A lone tryptophan stands out among the charged and aliphatic side chains of a mostly helical patch on the target, the NAD-dependent DNA ligase LigA from Polynucleobacter.

Target sequence: MAVTKKQTLEELKQLEKKYESLVWYARKSPEQIATFPRLQDAIDRVEQQYPNETADLRSARTGDWSHGFNSGMLAATRLAQELMKFEPEVAYVNFPDLMT

Starting binder, a nanobody (VHH): QVQLQESGGGLVQAGGSLRLSCAASGSISNILAMGWYRQAPGKQRELVAAIFPFDITEYANSVKGRFTISRDNAANTVYLQMNSLKPEDTAVYYCNVVLDISSGRNVDYWGQGTQVTVSS

Modelled complex:
């Protein structure tokens, strides 16, 4: 299966955007929301875009685990993008013939 | 520590335009907000424009339609495009960056300011 570096980086950027939004959502502070009322609009947009993931973050049962998962995914996605700098522009999967 | 470097200020005639830049460097993670404040002599520092996650923006009523805030996340840089400038826009403009540090605590960083002077 052949995938381009450009396609892979675009997918990683979309995942990074998702997990940045969810990490921000979990970490926002009451003081900053009071200072900048327009942050409520950002909260609403994240909830509309990721309704299941934000519901998990609001739940006392799953919230801490969800925040840990989202934080790990963000870090992993960023690391993957850095590692992609060393990959060719097109990756061809070429497995040698292993007969005998 | 975060360091903020503002640029782009100066003297301009009424009706003119300027573009302010603020580049953030140092230990930068979890930026929650970036923005511009201004302070004219004898007046309180006031919000001009802010940009939040998910491209949410906020503008002072006095600048809506004339100023545009934007950012380049790859360069940790925020821009303020100021069009149709008026003498009342004359002030020192300060860049502000808000970071979320652990446990939901926020830390504000401020630039040293750049002078914008609009002559009639």
């Amino acid at each position: 299966m052949a995938v381009t570096k450009k396609q892979t980086l675009e997918e990683l950027k979309q995942l990074e955007k998702k997990y940045e939004s969810l990490v921000w959502y979990a970490r926002k502070s009451p003081e900053q929301i009071a200072t900048f009322p327009r942050l409520q609009d950002a909260i609403d947009r994240v909830e509309q875009q990721y309704p299941n993931e934000t519901a998990d973050l609001r739940s006392a049962r799953t919230g801490d685990w969800s925040h840990g998962f989202n934080s790990g995914m963000l870090a992993a996605t960023r690391l993957a993008q850095e590692l992609m700098k060393f990959e060719p522009e097109v990756a061809y999967v070429n497995f040698p013939d292993l007969m005998t | 520590q975060v360091q903020l470097q503002e640029s782009g200020g100066g003297l301009v005639q009424a009706g003119g335009s300027l573009r302010l830049s603020c580049a953030a460097s140092g230990s930068i993670s979890n930026i929650l907000a970036m923005g511009w404040y201004r302070q004219a002599p004898g007046k309180q520092r006031e919000l001009v424009a802010a940009i939040f996650p998910f491209d949410i923006t906020e503008y002072a009523n006095s600048v809506k339609g004339r100023f545009t805030i934007s950012r380049d996340n790859a360069a940790n840089t925020v821009y303020l495009q100021m069009n149709s400038l008026k003498p009342e826009d004359t002030a020192v403009y300060y860049c502000n960056v808000v970071l979320d540090i652990s446990s939901g605590r926020n830390v504000d960083y401020w630039g040293q300011g750049t002078q914008v002077t609009v002559s009639s």

All structures and binding outcomes here are computed, so experiments could show something different. Residues are numbered sequentially along each chain, not by an antibody scheme. Each mutant is built on the current lead, the best binder so far.

## Mutant 1: positions 52, 54 and 57

F52->L, F54->Y and T57->S alter CDR2 of the starting binder, which has no reliable pose and thus no assignable contacts. Compared with that design, they produce equivalent predicted binding. The pose remains undefined, and the mutations are dropped.

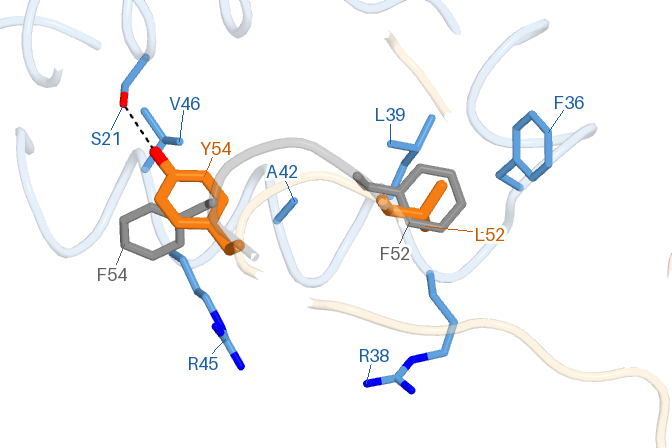
F54->Y and F52->L are shown with old side chains in gray, new ones in orange, and target residues, including F36, L39 and R45, in blue. Here and below, any dashes link polar atoms that lie close in one sampled model; the text goes by what most predictions agree on, which may be fewer bonds.

## Mutant 2: positions 30 and 32

N30->M and L32->F put larger hydrophobic side chains in CDR1. Applied to the current lead, the pair is predicted to be binding-neutral. The extra nonpolar surface does not settle the binder, and the starting design stays.

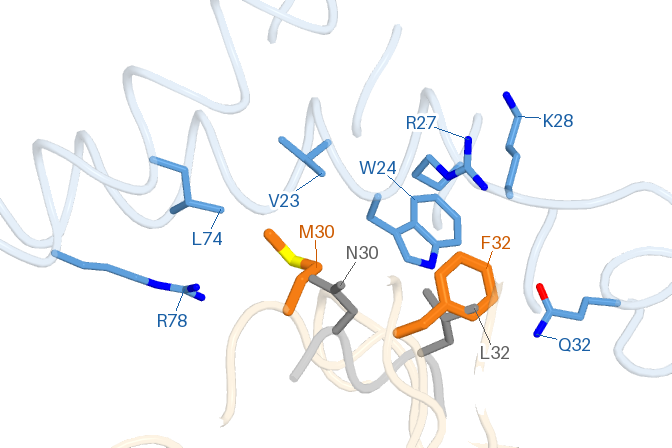
L32->F and N30->M are shown with target W24, Q32 and R78.

## Mutant 3: position 104

G104->R adds a long, positive side chain to CDR3. This binder is expected to bind about as strongly as the current lead. Its placement is still uncertain, and the mutation is not kept.

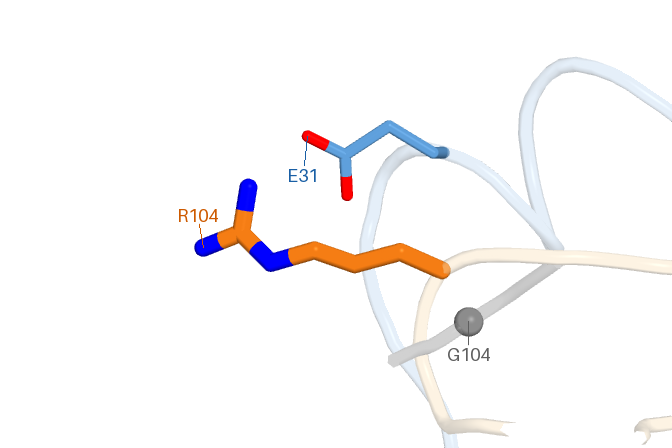
G104->R is shown with target E31, the old binder overlaid on the new pose.

## Mutant 4: positions 52 and 100

F52->Y adds a hydroxyl in CDR2, and D100->E lengthens an acid in CDR3. When both are applied, modelled contact with the target strengthens. A defined pose emerges, with binder Y52 against target F36, R38 and L39. Binder E100 touches target R27, forms a salt bridge with K28 and hydrogen-bonds to Q32. Tyrosine may suit its partly polar surroundings, and glutamate offers more reach, but their contributions cannot be separated. Both carry forward.

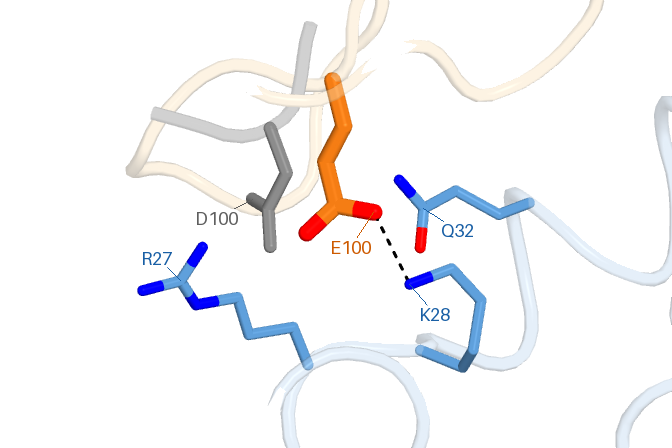
D100->E is shown with target R27, K28 and Q32.

## Mutant 5: position 106

N106->G removes a CDR3 amide that hydrogen-bonds to target Q32. When it is introduced, the predicted complex is weaker. The pose becomes unreliable, plausibly because the bond is lost and glycine loosens the loop. The lead retains N106.

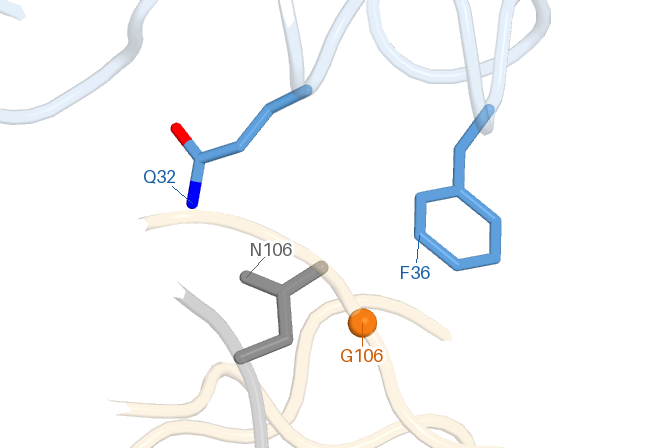
N106->G is shown with target Q32 and F36.

## Mutant 6: positions 54, 56 and 58

F54->Y, I56->R and E58->L change CDR2. Binder F54 lies against target S21, W24, A42 and V46, with a backbone hydrogen bond to R45. Binder I56 meets target R38, D41, A42 and R45, and binder E58 also touches that R38. With all three mutations, the binder ends up binding far worse in the model. It has no dependable pose and is discarded. Placing an arginine between two target arginines while removing a nearby acid may cause repulsion, though no mutation is tested alone.

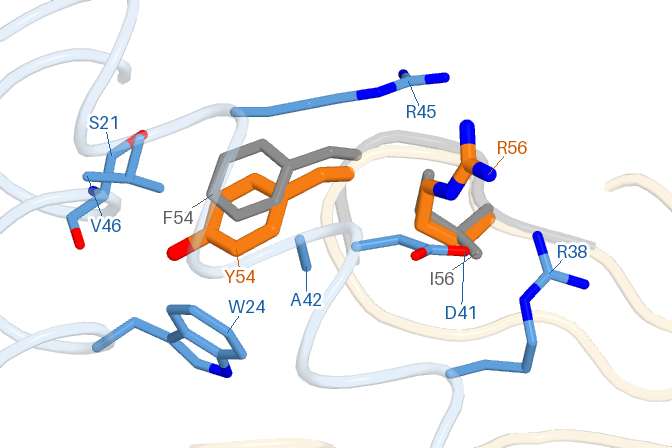
F54->Y and I56->R are shown with target W24, R38 and R45, the mutant overlaid on the earlier pose.

## Mutant 7: position 56

I56->V trims one carbon from the side chain touching target R38, D41, A42 and R45. Compared with the current lead, it produces tighter predicted binding and is adopted. Valine has the same neighbors, so the contacts do not explain the gain. It may simply fit the helix face more easily.

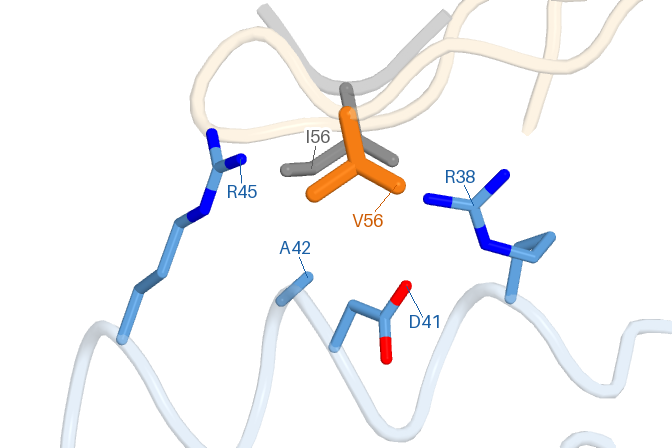
I56->V is shown with target R38, D41, A42 and R45.

## Mutant 8: positions 54, 57 and 100

This mutant combines F54->M, T57->V and E100->W. Binder F54 contacts target S21, W24, A42, R45 and V46, and binder T57 has a backbone hydrogen bond with target R38. Binder E100 forms salt bridges with target R27 and K28 and a hydrogen bond with Q32. Applied to the current lead, the set strongly favors predicted binding, and all three carry forward.

Binder M54 lies along target A42, R45, V46 and Q49, and the backbone bonds at positions 54 and 57 persist. Binder W100 rests on target V23 and W24. In CDR1, L32 trades target K28 for W24, while binder N30 gains hydrogen bonds to target E20 and R78. Burying nonpolar surface around the target tryptophan may outweigh the lost salt bridges, although the gain belongs to the set as a whole.

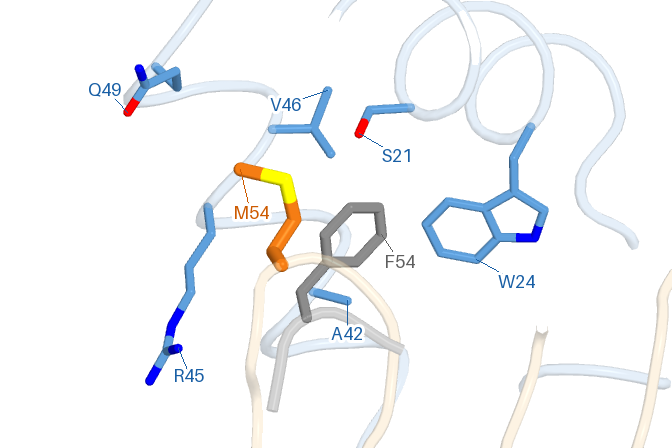
F54->M is shown with target W24, A42, R45, V46 and Q49.

## Mutant 9: position 55

D55->P replaces a CDR2 residue that has a backbone hydrogen bond with target R45. This binder is predicted to bind much more weakly than the current lead and is dropped. The pose shifts, with P55 against target K17 and binder Y37 and Y52 bonding to target R38. Binder N30 loses both hydrogen bonds, and L32 leaves target W24. Proline probably disrupts the loop by restricting its backbone, and it also removes a charge.

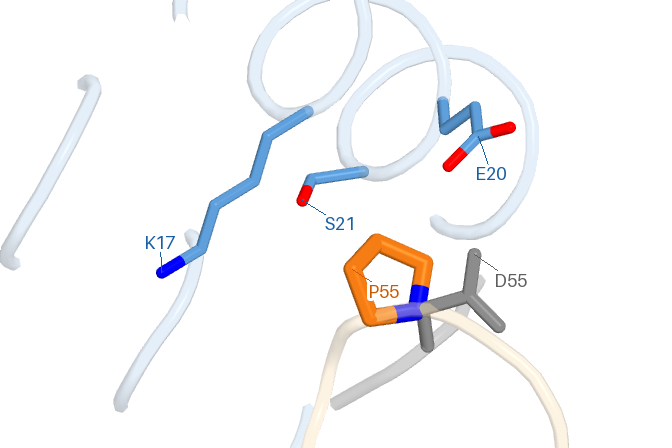
D55->P is shown with target K17, E20 and S21, the old binder overlaid on the new pose.

## Mutant 10: positions 52 and 54

Y52->F and M54->F restore the starting phenylalanines. The tyrosine contacts target F36, R38 and L39, and the methionine contacts target A42, R45, V46 and Q49. When both mutations are applied, contact with the target is expected to weaken sharply. No clear pose remains, and the lead stands. Earlier leads hold a pose with F54, whereas no design with F52 does, which hints at a role for the hydroxyl without isolating it.

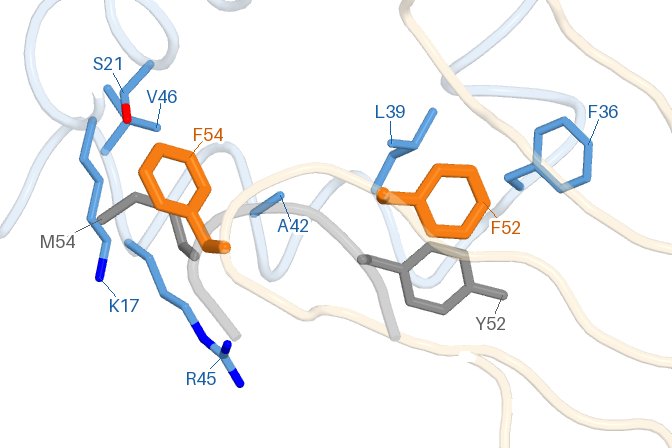
M54->F and Y52->F are shown with target F36, L39, A42 and R45.

## Mutant 11: positions 29 and 33

S29->A and A33->Q alter CDR1, where the serine grazes target E20 and R78 and the alanine sits against target F36. When they are introduced, the modelled complex is far weaker, so neither is kept. Binder A29 has no stable contact, Q33 only brushes target F36, and binder P53 leaves target A42. Binder W100 gains contact with target R27. Glutamine may be too large and polar for its place, but either mutation could be responsible.

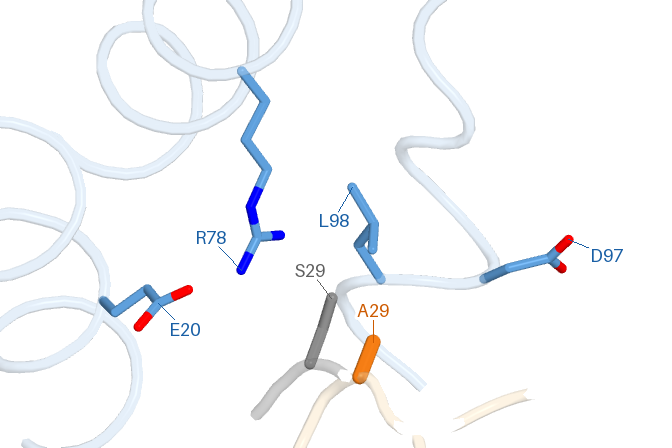
S29->A is shown with target E20, R78, D97 and L98.

## Mutant 12: position 100

W100->I replaces the ring resting on target V23 and W24 with a branched aliphatic group. The binder ends up with far worse predicted binding, and W100 stays. Isoleucine touches target Q32 instead, binder N30 loses its hydrogen bonds, and P53 parts from target A42. Hydrophobicity alone seems insufficient without the breadth of the indole.

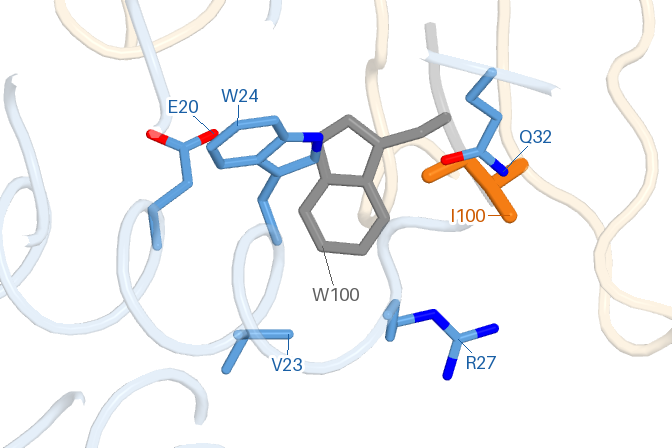
W100->I is shown with target V23, W24 and Q32.

## Mutant 13: position 29

S29->D puts an acid where serine lightly touches target E20 and R78. Compared with the current lead, it produces looser computed binding and is dropped. Binder D29 forms a salt bridge with target R78 but sits near the negative target E16, and binder N30 loses its bond to that arginine. These costs appear to outweigh both the bridge and new CDR3 contacts with target R27.

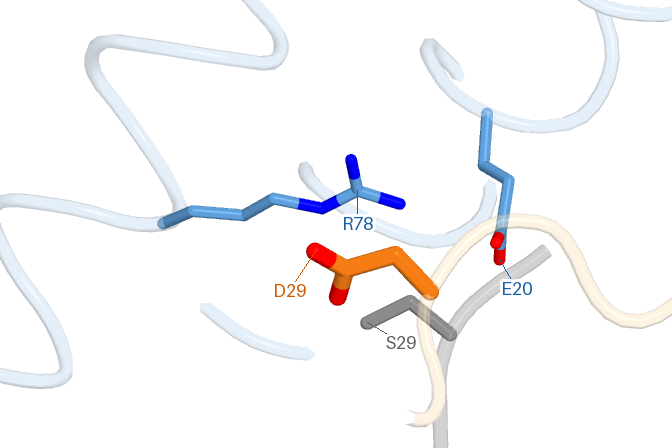
S29->D is shown with target E20 and R78.

## Mutant 14: position 106

N106->D turns the amide bonded to target Q32 into an acid. Applied to the current lead, it is binding-neutral in the model and is not adopted. Aspartate keeps the hydrogen bond, and binder S102 gains a backbone bond with target R27. Together with the glycine result, this suggests that hydrogen bonding matters more here than charge.

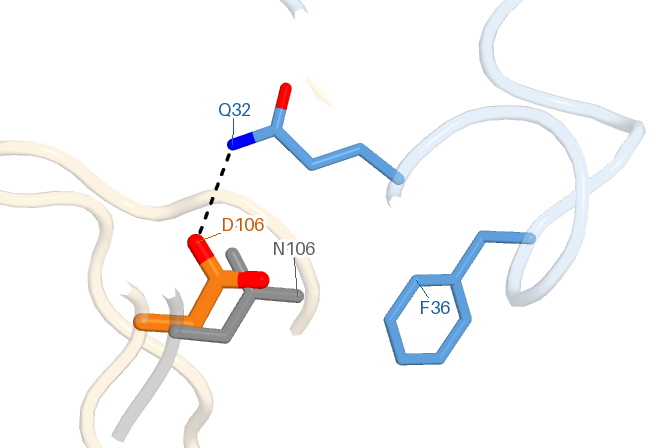
N106->D is shown with target Q32 and F36.

## Mutant 15: positions 56 and 57

V56->Q and V57->D make two CDR2 residues polar. The first valine nestles among target R38, D41, A42 and R45, and the second has a backbone bond with target R38. This binder is expected to bind far more weakly than the current lead, which stands. It cannot be placed reliably, perhaps because position 56 loses its compact nonpolar fit, though the added acid may contribute.

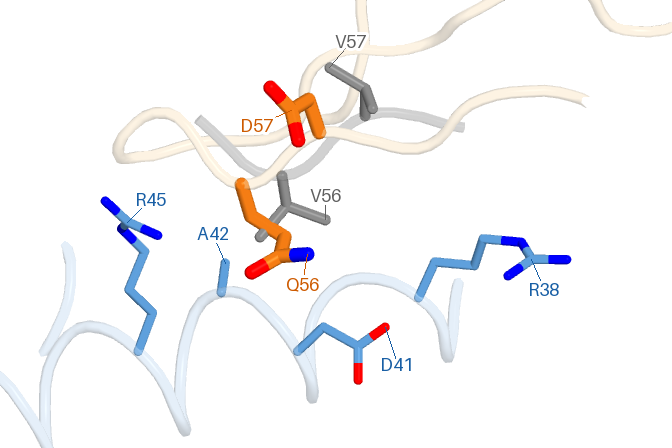
V56->Q and V57->D are shown with target R38, D41, A42 and R45.

## Mutant 16: position 100

W100->N substitutes a small amide for the ring covering target V23 and W24. When it is applied, predicted contact with the target weakens greatly, and the mutant is discarded. Asparagine hydrogen-bonds to target R27 and Q32, but binder N30 again loses its bonds. As with isoleucine, this suggests that tryptophan both buries surface and helps keep CDR1 in position.

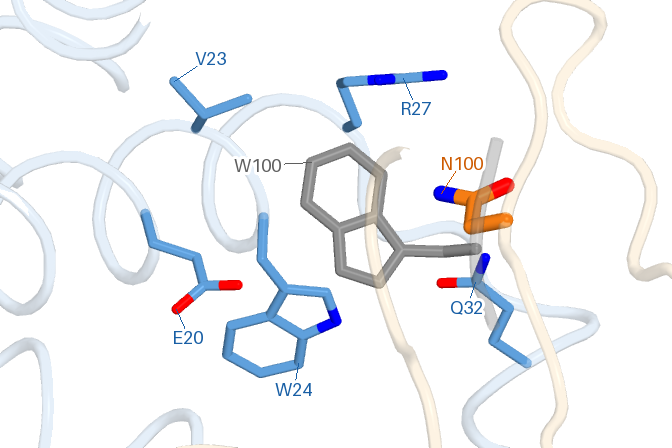
W100->N is shown with target W24, R27 and Q32.

## Mutant 17: position 30

N30->D charges a residue that has a backbone hydrogen bond with target E20 and another hydrogen bond with R78. When it is introduced, the computed complex is much weaker, so N30 stays. In a shifted pose, binder D30 forms a salt bridge with target K28 and bonds to Q32. Binder L32, P53 and M54 lose target W24, A42 and Q49, respectively, while new contacts form elsewhere. Repulsion from target E20 may drive the move.

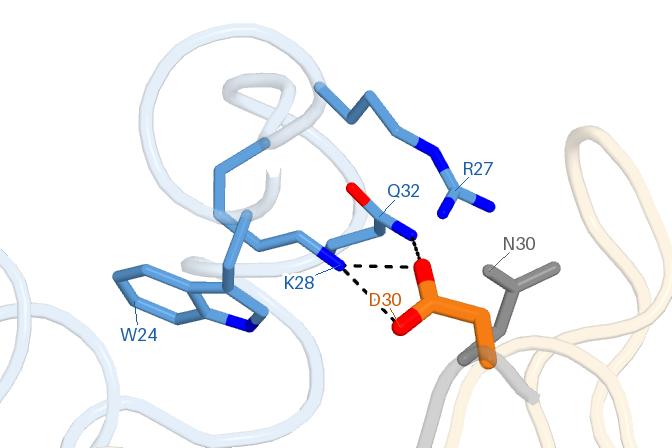
N30->D is shown with target W24, K28 and Q32, the old binder overlaid on the new pose.

## Mutant 18: position 102

S102->Y enlarges a CDR3 residue that only skims target R27. The binder ends up with better predicted binding, and the mutation is kept. Binder Y102 lies against target V23 and R27 and has a backbone hydrogen bond with the latter. Its ring probably extends the surface buried by binder W100.

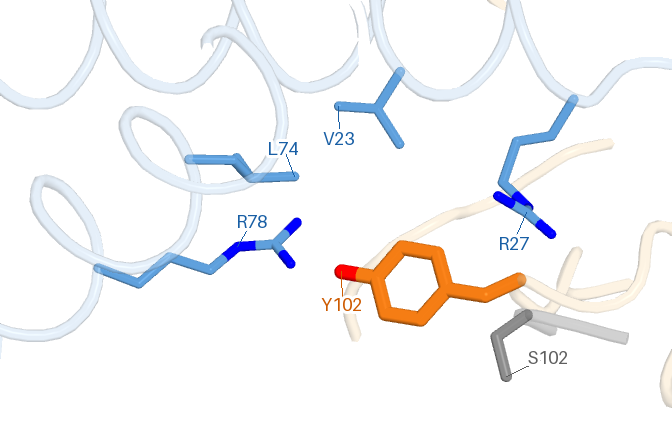
S102->Y is shown with target V23, R27, L74 and R78.

## The resulting design

Mutant 18 is the best design overall, with far better predicted binding than the start and a confidently modelled interface. It carries F52->Y, F54->M, I56->V, T57->V, D100->W and S102->Y.

Final sequence: QVQLQESGGGLVQAGGSLRLSCAASGSISNILAMGWYRQAPGKQRELVAAIYPMDVVEYANSVKGRFTISRDNAANTVYLQMNSLKPEDTAVYYCNVVLWIYSGRNVDYWGQGTQVTVSS

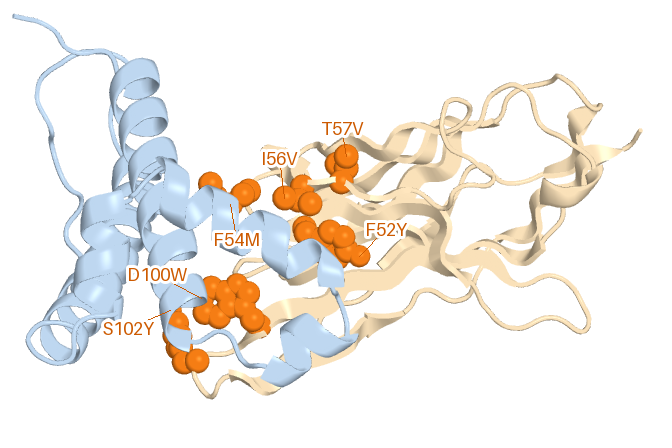
The final complex is shown with the target in pale blue, the binder in pale orange, and side chains that differ from the start as orange spheres.

## What the predictions favor

The predictions favor large aromatics in CDR3, with W100 over target V23 and W24, and binder Y102 beside target R27. Binder position 106 accepts asparagine or aspartate as a partner for target Q32. In CDR2, they favor Y52, P53, M54 and a compact V56 along the target surface from F36 to Q49, with backbone bonds to target R38 and R45. Support for binder Y52, M54 and V57 comes only from combined mutations. In CDR1, a neutral N30 links target E20 and R78, while binder L32 and A33 supply nonpolar contact with target F36.

The predictions disfavor acids at binder positions 29 and 30, proline at 55, isoleucine or asparagine at 100, and glycine at 106. Less directly, they argue against long polar side chains at 33 and 56. On this target, a new salt bridge is not expected to help if it displaces the surrounding packing and hydrogen bonds.